A phenylalanine on a helix of the target, the FCD domain-containing protein of Escherichia coli, marked a spot where both helices of a 67-residue minibinder met its surface. The site around it was largely helical, with hydrophobic side chains interspersed among polar and charged ones. Every structure and outcome described here was computed, and none was measured.

Target sequence: RGCNPAYSKSIHTWLRFGEIMRGSLSAEQLFELREMLETHSLQHFLNLPDHDPRWLQAKTMLERHRLLRDNIGNSFRMFSQLDRDFHSLLLSAADNIFFDQSLEIISVIFHFHYQWDESDLKQRNIIAVDEHMTILSALICRSDLDATLALRNHLNSAKQSMIRSINENTRYAH

Starting binder: MSYEELKEEAQEAFEELREFLRTNFSEDDPDFPEDDPNFEEKYEKLFELLKRFIKLLLEFFKQFFKQ

Predicted complex (target, then binder):
Amino acid sequence: RGCNPAYSKSIHTWLRFGEIMRGSLSAEQLFELREMLETHSLQHFLNLPDHDPRWLQAKTMLERHRLLRDNIGNSFRMFSQLDRDFHSLLLSAADNIFFDQSLEIISVIFHFHYQWDESDLKQRNIIAVDEHMTILSALICRSDLDATLALRNHLNSAKQSMIRSINENTRYAH
Amino acid sequence: MSYEELKEEAQEAFEELREFLRTNFSEDDPDFPEDDPNFEEKYEKLFELLKRFIKLLLEFFKQFFKQ
Repeated sequence: RGCNPAYSKSIHTWLRFGEIMRGSLSAEQLFELREMLETHSLQHFLNLPDHDPRWLQAKTMLERHRLLRDNIGNSFRMFSQLDRDFHSLLLSAADNIFFDQSLEIISVIFHFHYQWDESDLKQRNIIAVDEHMTILSALICRSDLDATLALRNHLNSAKQSMIRSINENTRYAH
Repeated sequence: MSYEELKEEAQEAFEELREFLRTNFSEDDPDFPEDDPNFEEKYEKLFELLKRFIKLLLEFFKQFFKQ
């Protein structure tokens, strides 16, 4: 398995993506953008009227996370879709097409980055699922403070995870 | 660059990147084509498009949130 040519290509692609992240598209810039978009969207979500269908969608999203949490493994595709759907729901509260377009491209960047980095994938998925559930629970409870703190923790956690993955990429380039 | 110019350029960059992804990657297969002899050139082009788009978005949203 360690000698599979497809595995070797995955490492090569991961090394190239790490070069992009180090050279021109830093984790700092990407997460500056995410913080602006997601914090704004969270505030709008908290201000949605009680009858807005997105409140029910948040409850459904929480259940989807709970179910995946119980069956989480090395299935990148199932988590990738859930992650995309979670952020799409959150950013939908801004009611702004540029937020949707930004999310589409941000999702591409994360898809390429994590698709080839298989180290500790199950652990990273568990952490992200738990972080999403904390945000969703706070939203459902209408707790502005708890939701804001949960989102900030998630963004910091995701940023540090990407930085660690990039740093491991650098070690392989030696 | 004015806010309206940034908005227009960001939209153009998004459309170019979206078309590049559509042309070079399967919707259901997120990997680079393993047998593509131009794999490295396509990766470098993707890098340039992503860099341009994220930079424009940062500038656009910084102006957007000033209001």

That phenylalanine was target Phe98. The binder's first helix ran from there past target Glu104 and Ile105, its loop passed target His111 and Gln115, and its second helix stretched from target His12 to His40. Each mutant was built on the reference, meaning the best design so far, and compared with it.

## Mutant 1: position 65

With p.Phe65Tyr, predicted binding deteriorated sharply relative to the reference. Binder Phe65, at the end of the second helix, had rested against target Met36 and His40. The mutant could not be placed reliably on the target, so a poor fit for the added hydroxyl was only an inference.

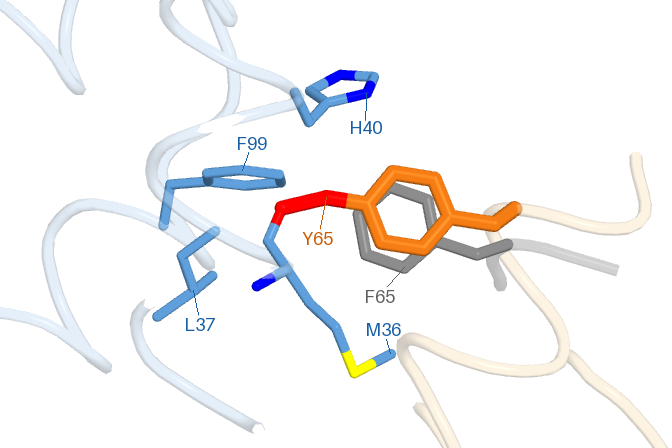
Binder p.Phe65Tyr, with the old side chain gray, the new one orange, and target Met36, Leu37, His40 and Phe99 blue. Dashes in these pictures mark polar contacts in a single prediction; some don't hold up in repeat predictions, and the text doesn't count them.

## Mutant 2: positions 58 and 65

The p.Leu58Ser/p.Phe65Asn mutant was judged far worse in modelled binding. Binder Leu58 had covered target Gln29, Glu32 and Leu33, while Phe65 covered target Met36 and His40. No dependable arrangement emerged with the smaller, polar side chains. Lost hydrophobic surface was a likely cause, though neither replacement could be blamed alone.

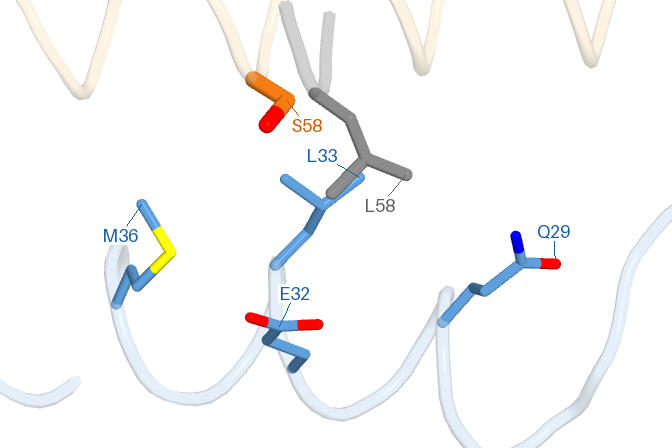
Binder p.Leu58Ser beside target Gln29, Glu32, Leu33 and Met36.

## Mutant 3: position 60

With p.Phe60Tyr on the binder, predicted affinity decreased. Either ring lay against target Phe98, and binder Phe53 even gained a contact with target Gln101. The contacts did not explain the decline, although partly burying an unpaired hydroxyl might have carried a cost.

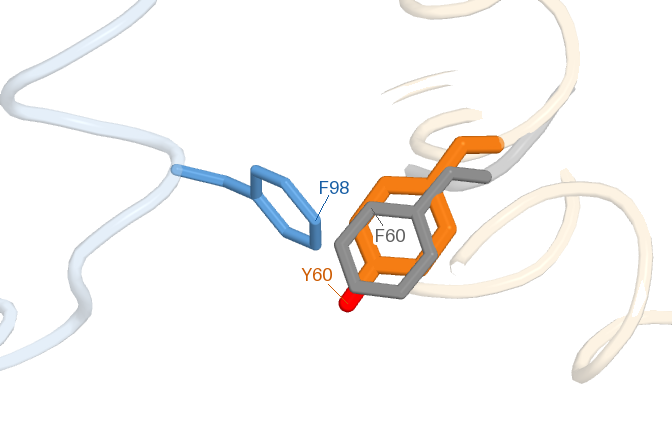
Binder p.Phe60Tyr beside target Phe98.

## Mutant 4: position 50

When it came to p.Leu50Trp, computed binding got much worse. Binder Leu50, midway along the second helix, had leaned on target Ile109, whereas the mutant had no trustworthy placement. The bulky indole was probably too large for the space.

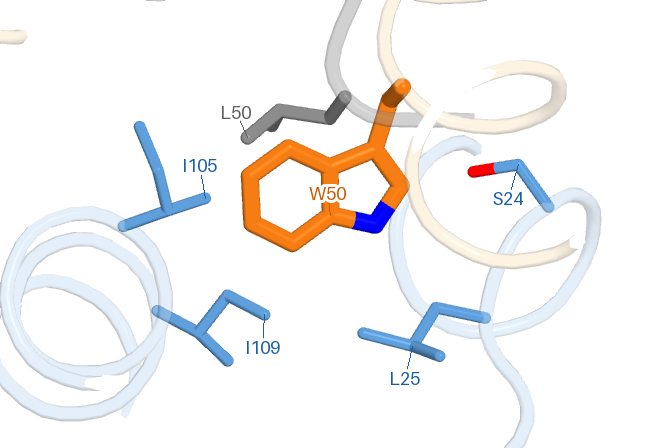
Binder p.Leu50Trp among target Ser24, Leu25, Ile105 and Ile109.

## Mutant 5: position 64

Computationally, the binder carrying p.Phe64Asn bound very unfavorably compared with the reference. Binder Phe64 had met target Phe99, and with asparagine the geometry of the complex became uncertain. A short amide presumably could not replace the contact between aromatic rings. The starting design remained the reference.

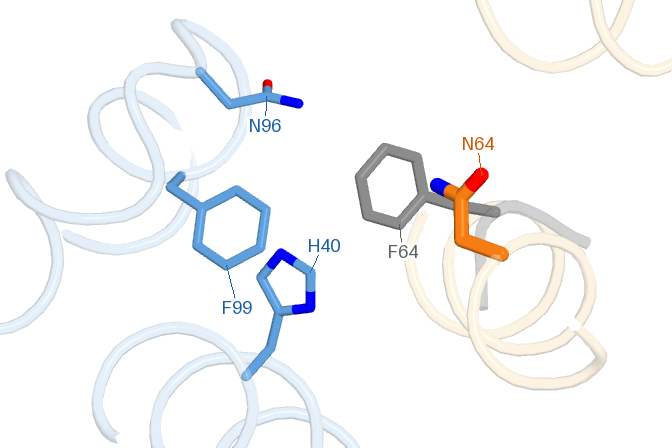
Binder p.Phe64Asn near target His40, Asn96 and Phe99.

## Mutant 6: position 14

In silico, the affinity of p.Phe14Tyr improved over the reference. On the binder's first helix, tyrosine preserved the ring's contacts with target Gln101, Glu104 and Ile105 and added a hydrogen bond to Glu104. A carboxylate is a good acceptor for a phenolic hydroxyl, which plausibly explained the gain. Among other shifts, binder Ala10 and Leu57 reached target Phe98 as binder Lys7 left it. This mutant became the reference.

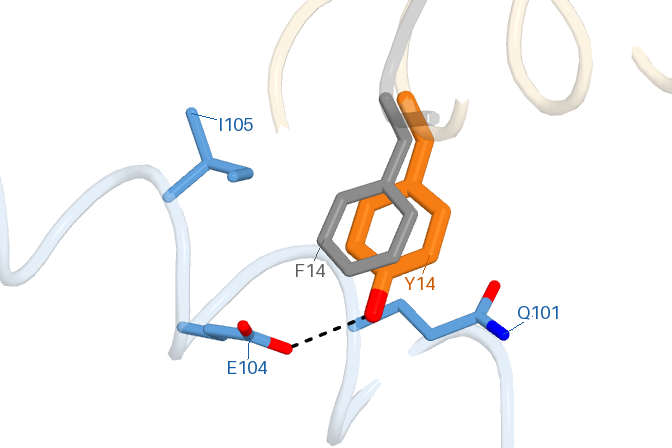
Binder p.Phe14Tyr beside target Gln101, Glu104 and Ile105.

## Mutant 7: position 61

With p.Phe61Leu, predicted binding persisted essentially unchanged. Binder Phe61 had spanned target Leu33, Met36, Leu37, Phe98 and Phe99, while leucine reached only Met36 and Leu37. A smaller hydrophobic side chain apparently sufficed at this second-helix position, but Phe61 was retained.

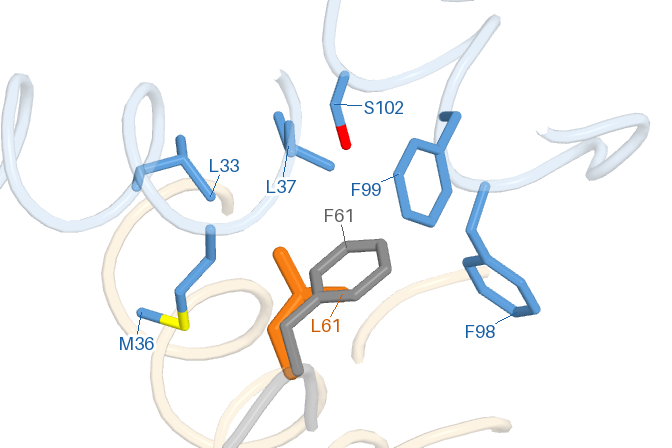
Binder p.Phe61Leu among target Leu33, Met36, Leu37, Phe98 and Phe99.

## Mutant 8: position 50

The p.Leu50Ile mutant was judged about equivalent to the reference in modelled binding. Isoleucine maintained the contact with target Ile109 and also touched target Ile105. Being the same size as leucine, it presumably fitted where tryptophan had not. It was not carried forward.

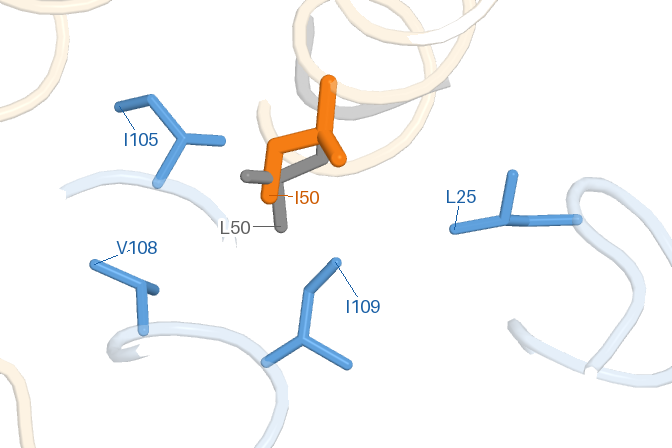
Binder p.Leu50Ile among target Leu25, Ile105, Val108 and Ile109.

## Mutant 9: position 18

With p.Arg18His on the binder, predicted affinity roughly matched the reference. On the first helix, Arg18 had lain against target Glu104 and formed a salt bridge with it. Histidine offered that glutamate a hydrogen bond, which seemed an adequate substitute. Arginine stayed.

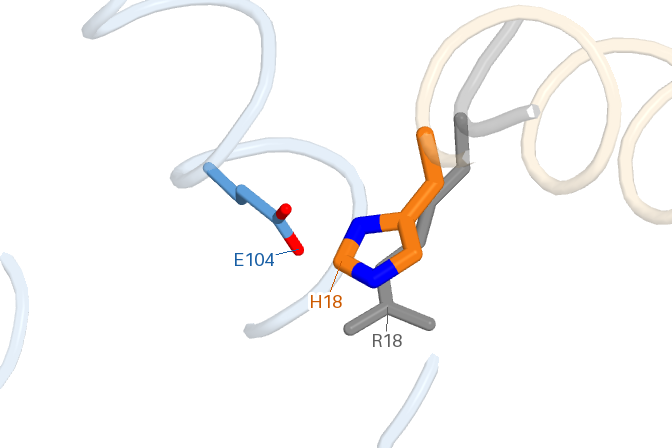
Binder p.Arg18His beside target Glu104.

## Mutant 10: position 34

As for p.Glu34Leu, computed binding stayed about where it was. In the binder's loop, Glu34 had touched target Lys9, and leucine touched both Lys9 and target Trp116. Extra nonpolar contact may have been worth little in a loop, and the reference was unchanged.

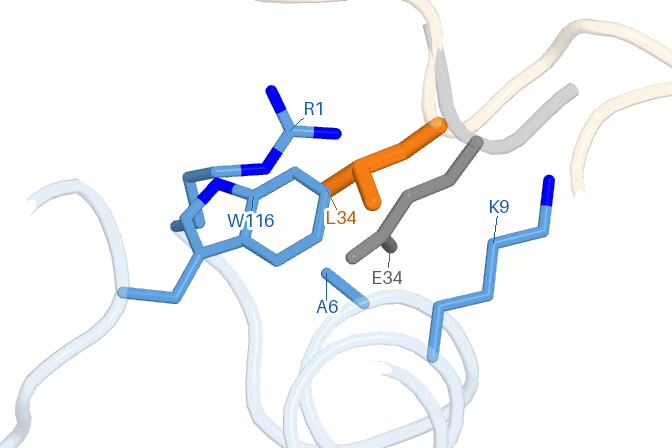
Binder p.Glu34Leu near target Arg1, Ala6, Lys9 and Trp116, with the old binder superimposed on the new pose.

## Mutant 11: position 31

Computationally, the binder carrying p.Asp31Leu bound comparably to the reference. This loop position exchanged a hydrogen bond to target Gln115 for packing against target Val108, His111 and Phe112. Meanwhile, binder Phe25 lost target Phe112 and binder Pro30 lost target His111, so gains and losses may have cancelled. Aspartate was kept.

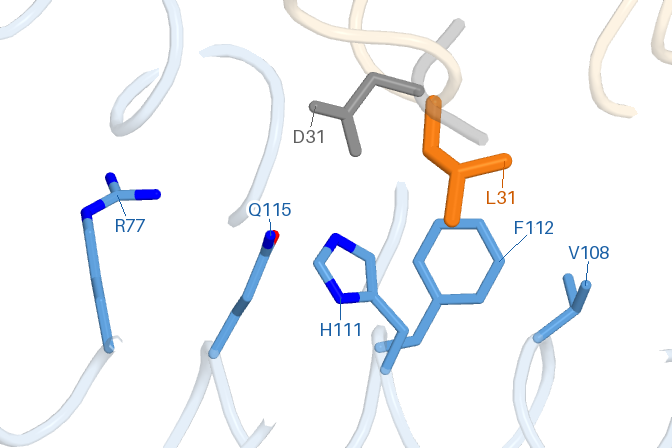
Binder p.Asp31Leu near target Val108, His111, Phe112 and Gln115.

## Mutant 12: positions 47 and 48

In silico, the affinity of p.Phe47Trp/p.Glu48Gln improved over the reference. On the second helix, binder Phe47 had contacted target Phe17, Ile20 and Phe112, and tryptophan extended this to Ile109. Binder Lys51 also gained a hydrogen bond to target Ser24 and a contact with target Leu25. Position 48 made no lasting contact before or after. Better filling of the hydrophobic patch was plausible, but the replacements were never separated, and removing a charge could also have mattered. Both entered the reference.

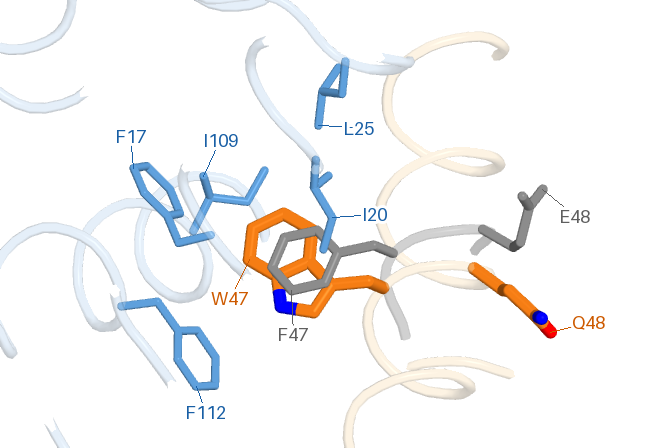
Binder p.Phe47Trp/p.Glu48Gln with target Phe17, Ile20, Leu25, Ile109 and Phe112.

## Mutant 13: positions 32 and 50

With p.Phe32Tyr/p.Leu50Phe, predicted binding deteriorated. Binder Phe32 had touched target Phe112 from the loop, but tyrosine found no stable partner. Binder Leu50 had contacted target Val108 and Ile109, whereas phenylalanine met Leu25, Ile105 and Ile109. Hydrogen bonds to target His111 and Thr13 disappeared elsewhere. Crowding at position 50 would fit the tryptophan result, although Tyr32 could have contributed. Neither was kept.

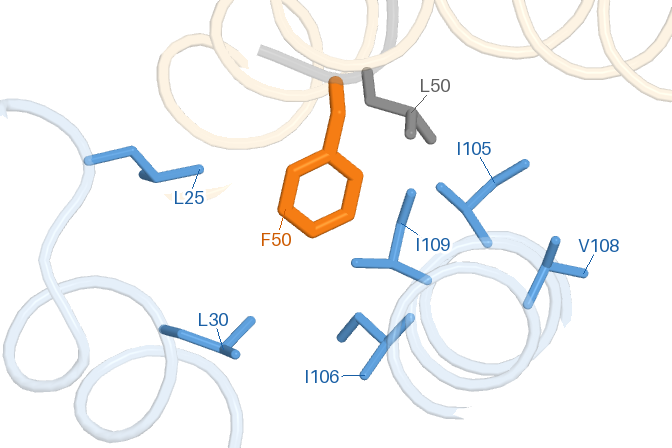
Binder p.Leu50Phe among target Leu25, Ile105, Val108 and Ile109.

## Mutant 14: position 57

When it came to p.Leu57Arg, computed binding got better. On the second helix, binder Leu57 had sat against target Leu33 and Ser102. Arginine instead lay along target Phe98 and hydrogen-bonded to target Gln101, which also gained a bond from binder Gln11. Arginine's long chain and polar tip probably suited a spot where an aromatic ring neighbored an amide. This mutant became the reference.

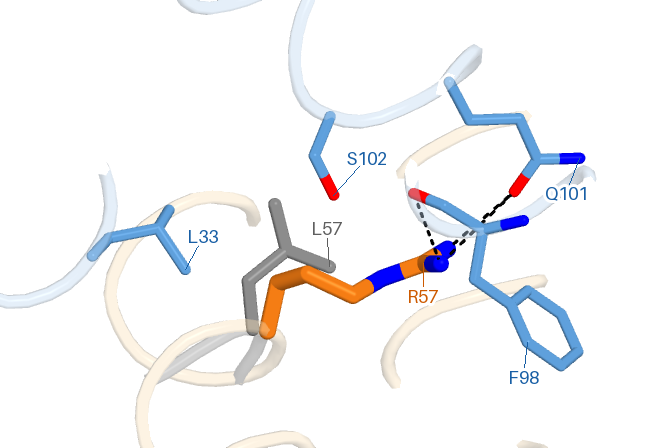
Binder p.Leu57Arg among target Leu33, Phe98, Gln101 and Ser102.

## Mutant 15: positions 32 and 58

Computationally, the binder carrying p.Phe32Ile/p.Leu58Ile bound much like the reference. Binder position 32 lost a backbone hydrogen bond to target Lys9, and position 58 held on to target Gln29 and Leu33 but not Glu32. A new hydrogen bond from binder Arg57 to target Ser102 may have helped compensate. The pair was not adopted.

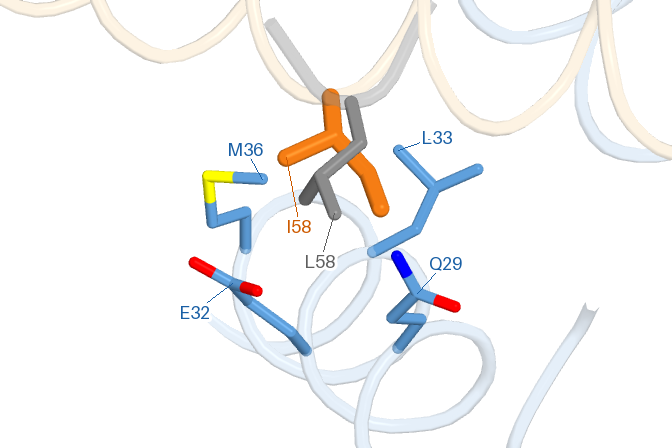
Binder p.Leu58Ile beside target Gln29, Glu32, Leu33 and Met36.

## Mutant 16: position 33

In silico, the affinity of p.Pro33Val was on par with the reference. Proline and valine alike only grazed target Lys9. Binder Pro30 and Phe32 lost contacts without evident cost, suggesting that this stretch of loop contributed little. Proline remained.

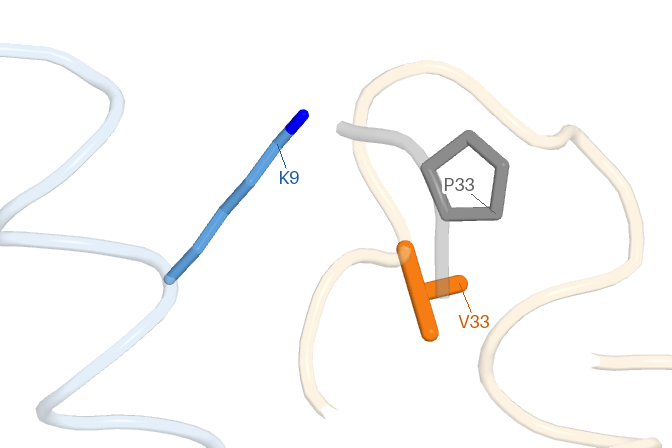
Binder p.Pro33Val near target Lys9.

## Mutant 17: position 39

With p.Phe39Ala, predicted binding was essentially unchanged. Early in the second helix, binder Phe39 had rested on target His12, whereas alanine made no consistent contact. This ring therefore appeared dispensable, unlike Phe64 at the helix's other end, though it stayed in the reference.

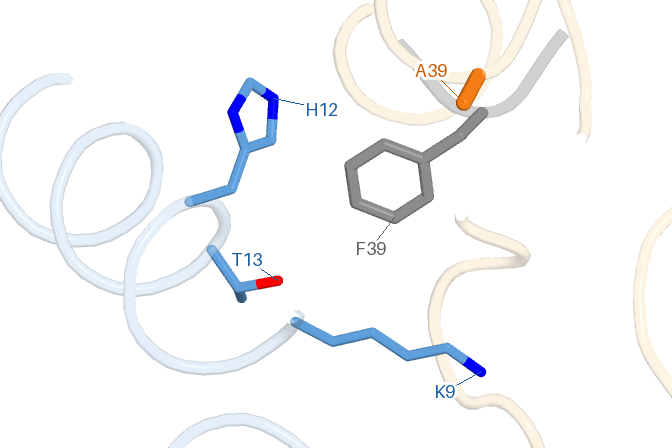
Binder p.Phe39Ala near target Lys9, His12 and Thr13.

## Mutant 18: positions 50 and 55

The p.Leu50Ile/p.Lys55Arg mutant was judged about equivalent in modelled binding. Isoleucine again touched target Ile105 as well as Ile109. Binder Lys55 had only brushed target Ser24 and Gln29, while arginine hydrogen-bonded to the Ser24 backbone. The added contacts brought no clear predicted benefit, and neither replacement was kept.

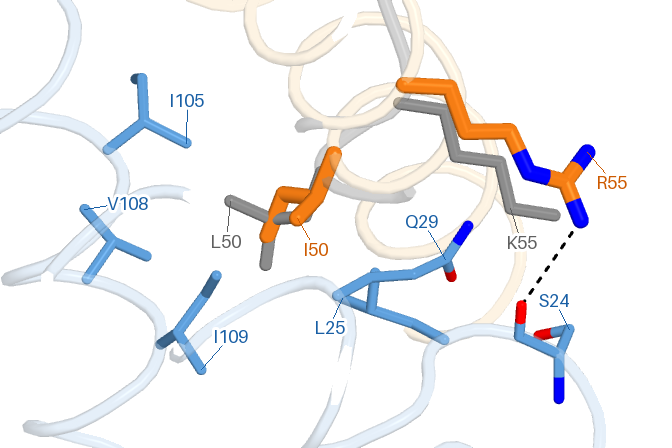
Binder p.Leu50Ile/p.Lys55Arg with target Ser24, Gln29, Ile105 and Ile109.

## What the predictions favored

The best design overall carried p.Phe14Tyr/p.Phe47Trp/p.Glu48Gln/p.Leu57Arg. Its predicted binding was far better than that of the starting binder, and its interface was modelled with confidence.

Final binder: MSYEELKEEAQEAYEELREFLRTNFSEDDPDFPEDDPNFEEKYEKLWQLLKRFIKLRLEFFKQFFKQ

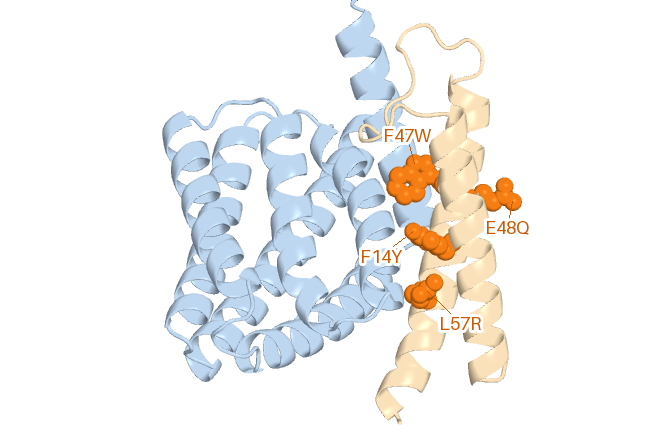
The whole final complex, with the target pale blue, the binder pale orange and the side chains that differ from the start as orange spheres.

The predictions favored a hydrophobic face on the binder's second helix, with phenylalanines at 60, 64 and 65 against target Phe98, Phe99, Met36 and His40. Binder position 61 accepted phenylalanine or leucine, and position 50 suited leucine or isoleucine against target Ile109. Tryptophan at 47, tested only together with glutamine at 48, was favored in the patch formed by target Phe17, Ile20, Ile109 and Phe112.

Polar groups were favored where a side chain could both pack and find a partner, as binder Tyr14 did with target Glu104 and binder Arg57 with target Gln101. Changes in the binder's loop and at position 39 offered no predicted gain. The choices to avoid were tyrosine at 60 or 65, asparagine at 64, small polar residues at 58 and 65 together, and tryptophan, or possibly any aromatic ring, at 50.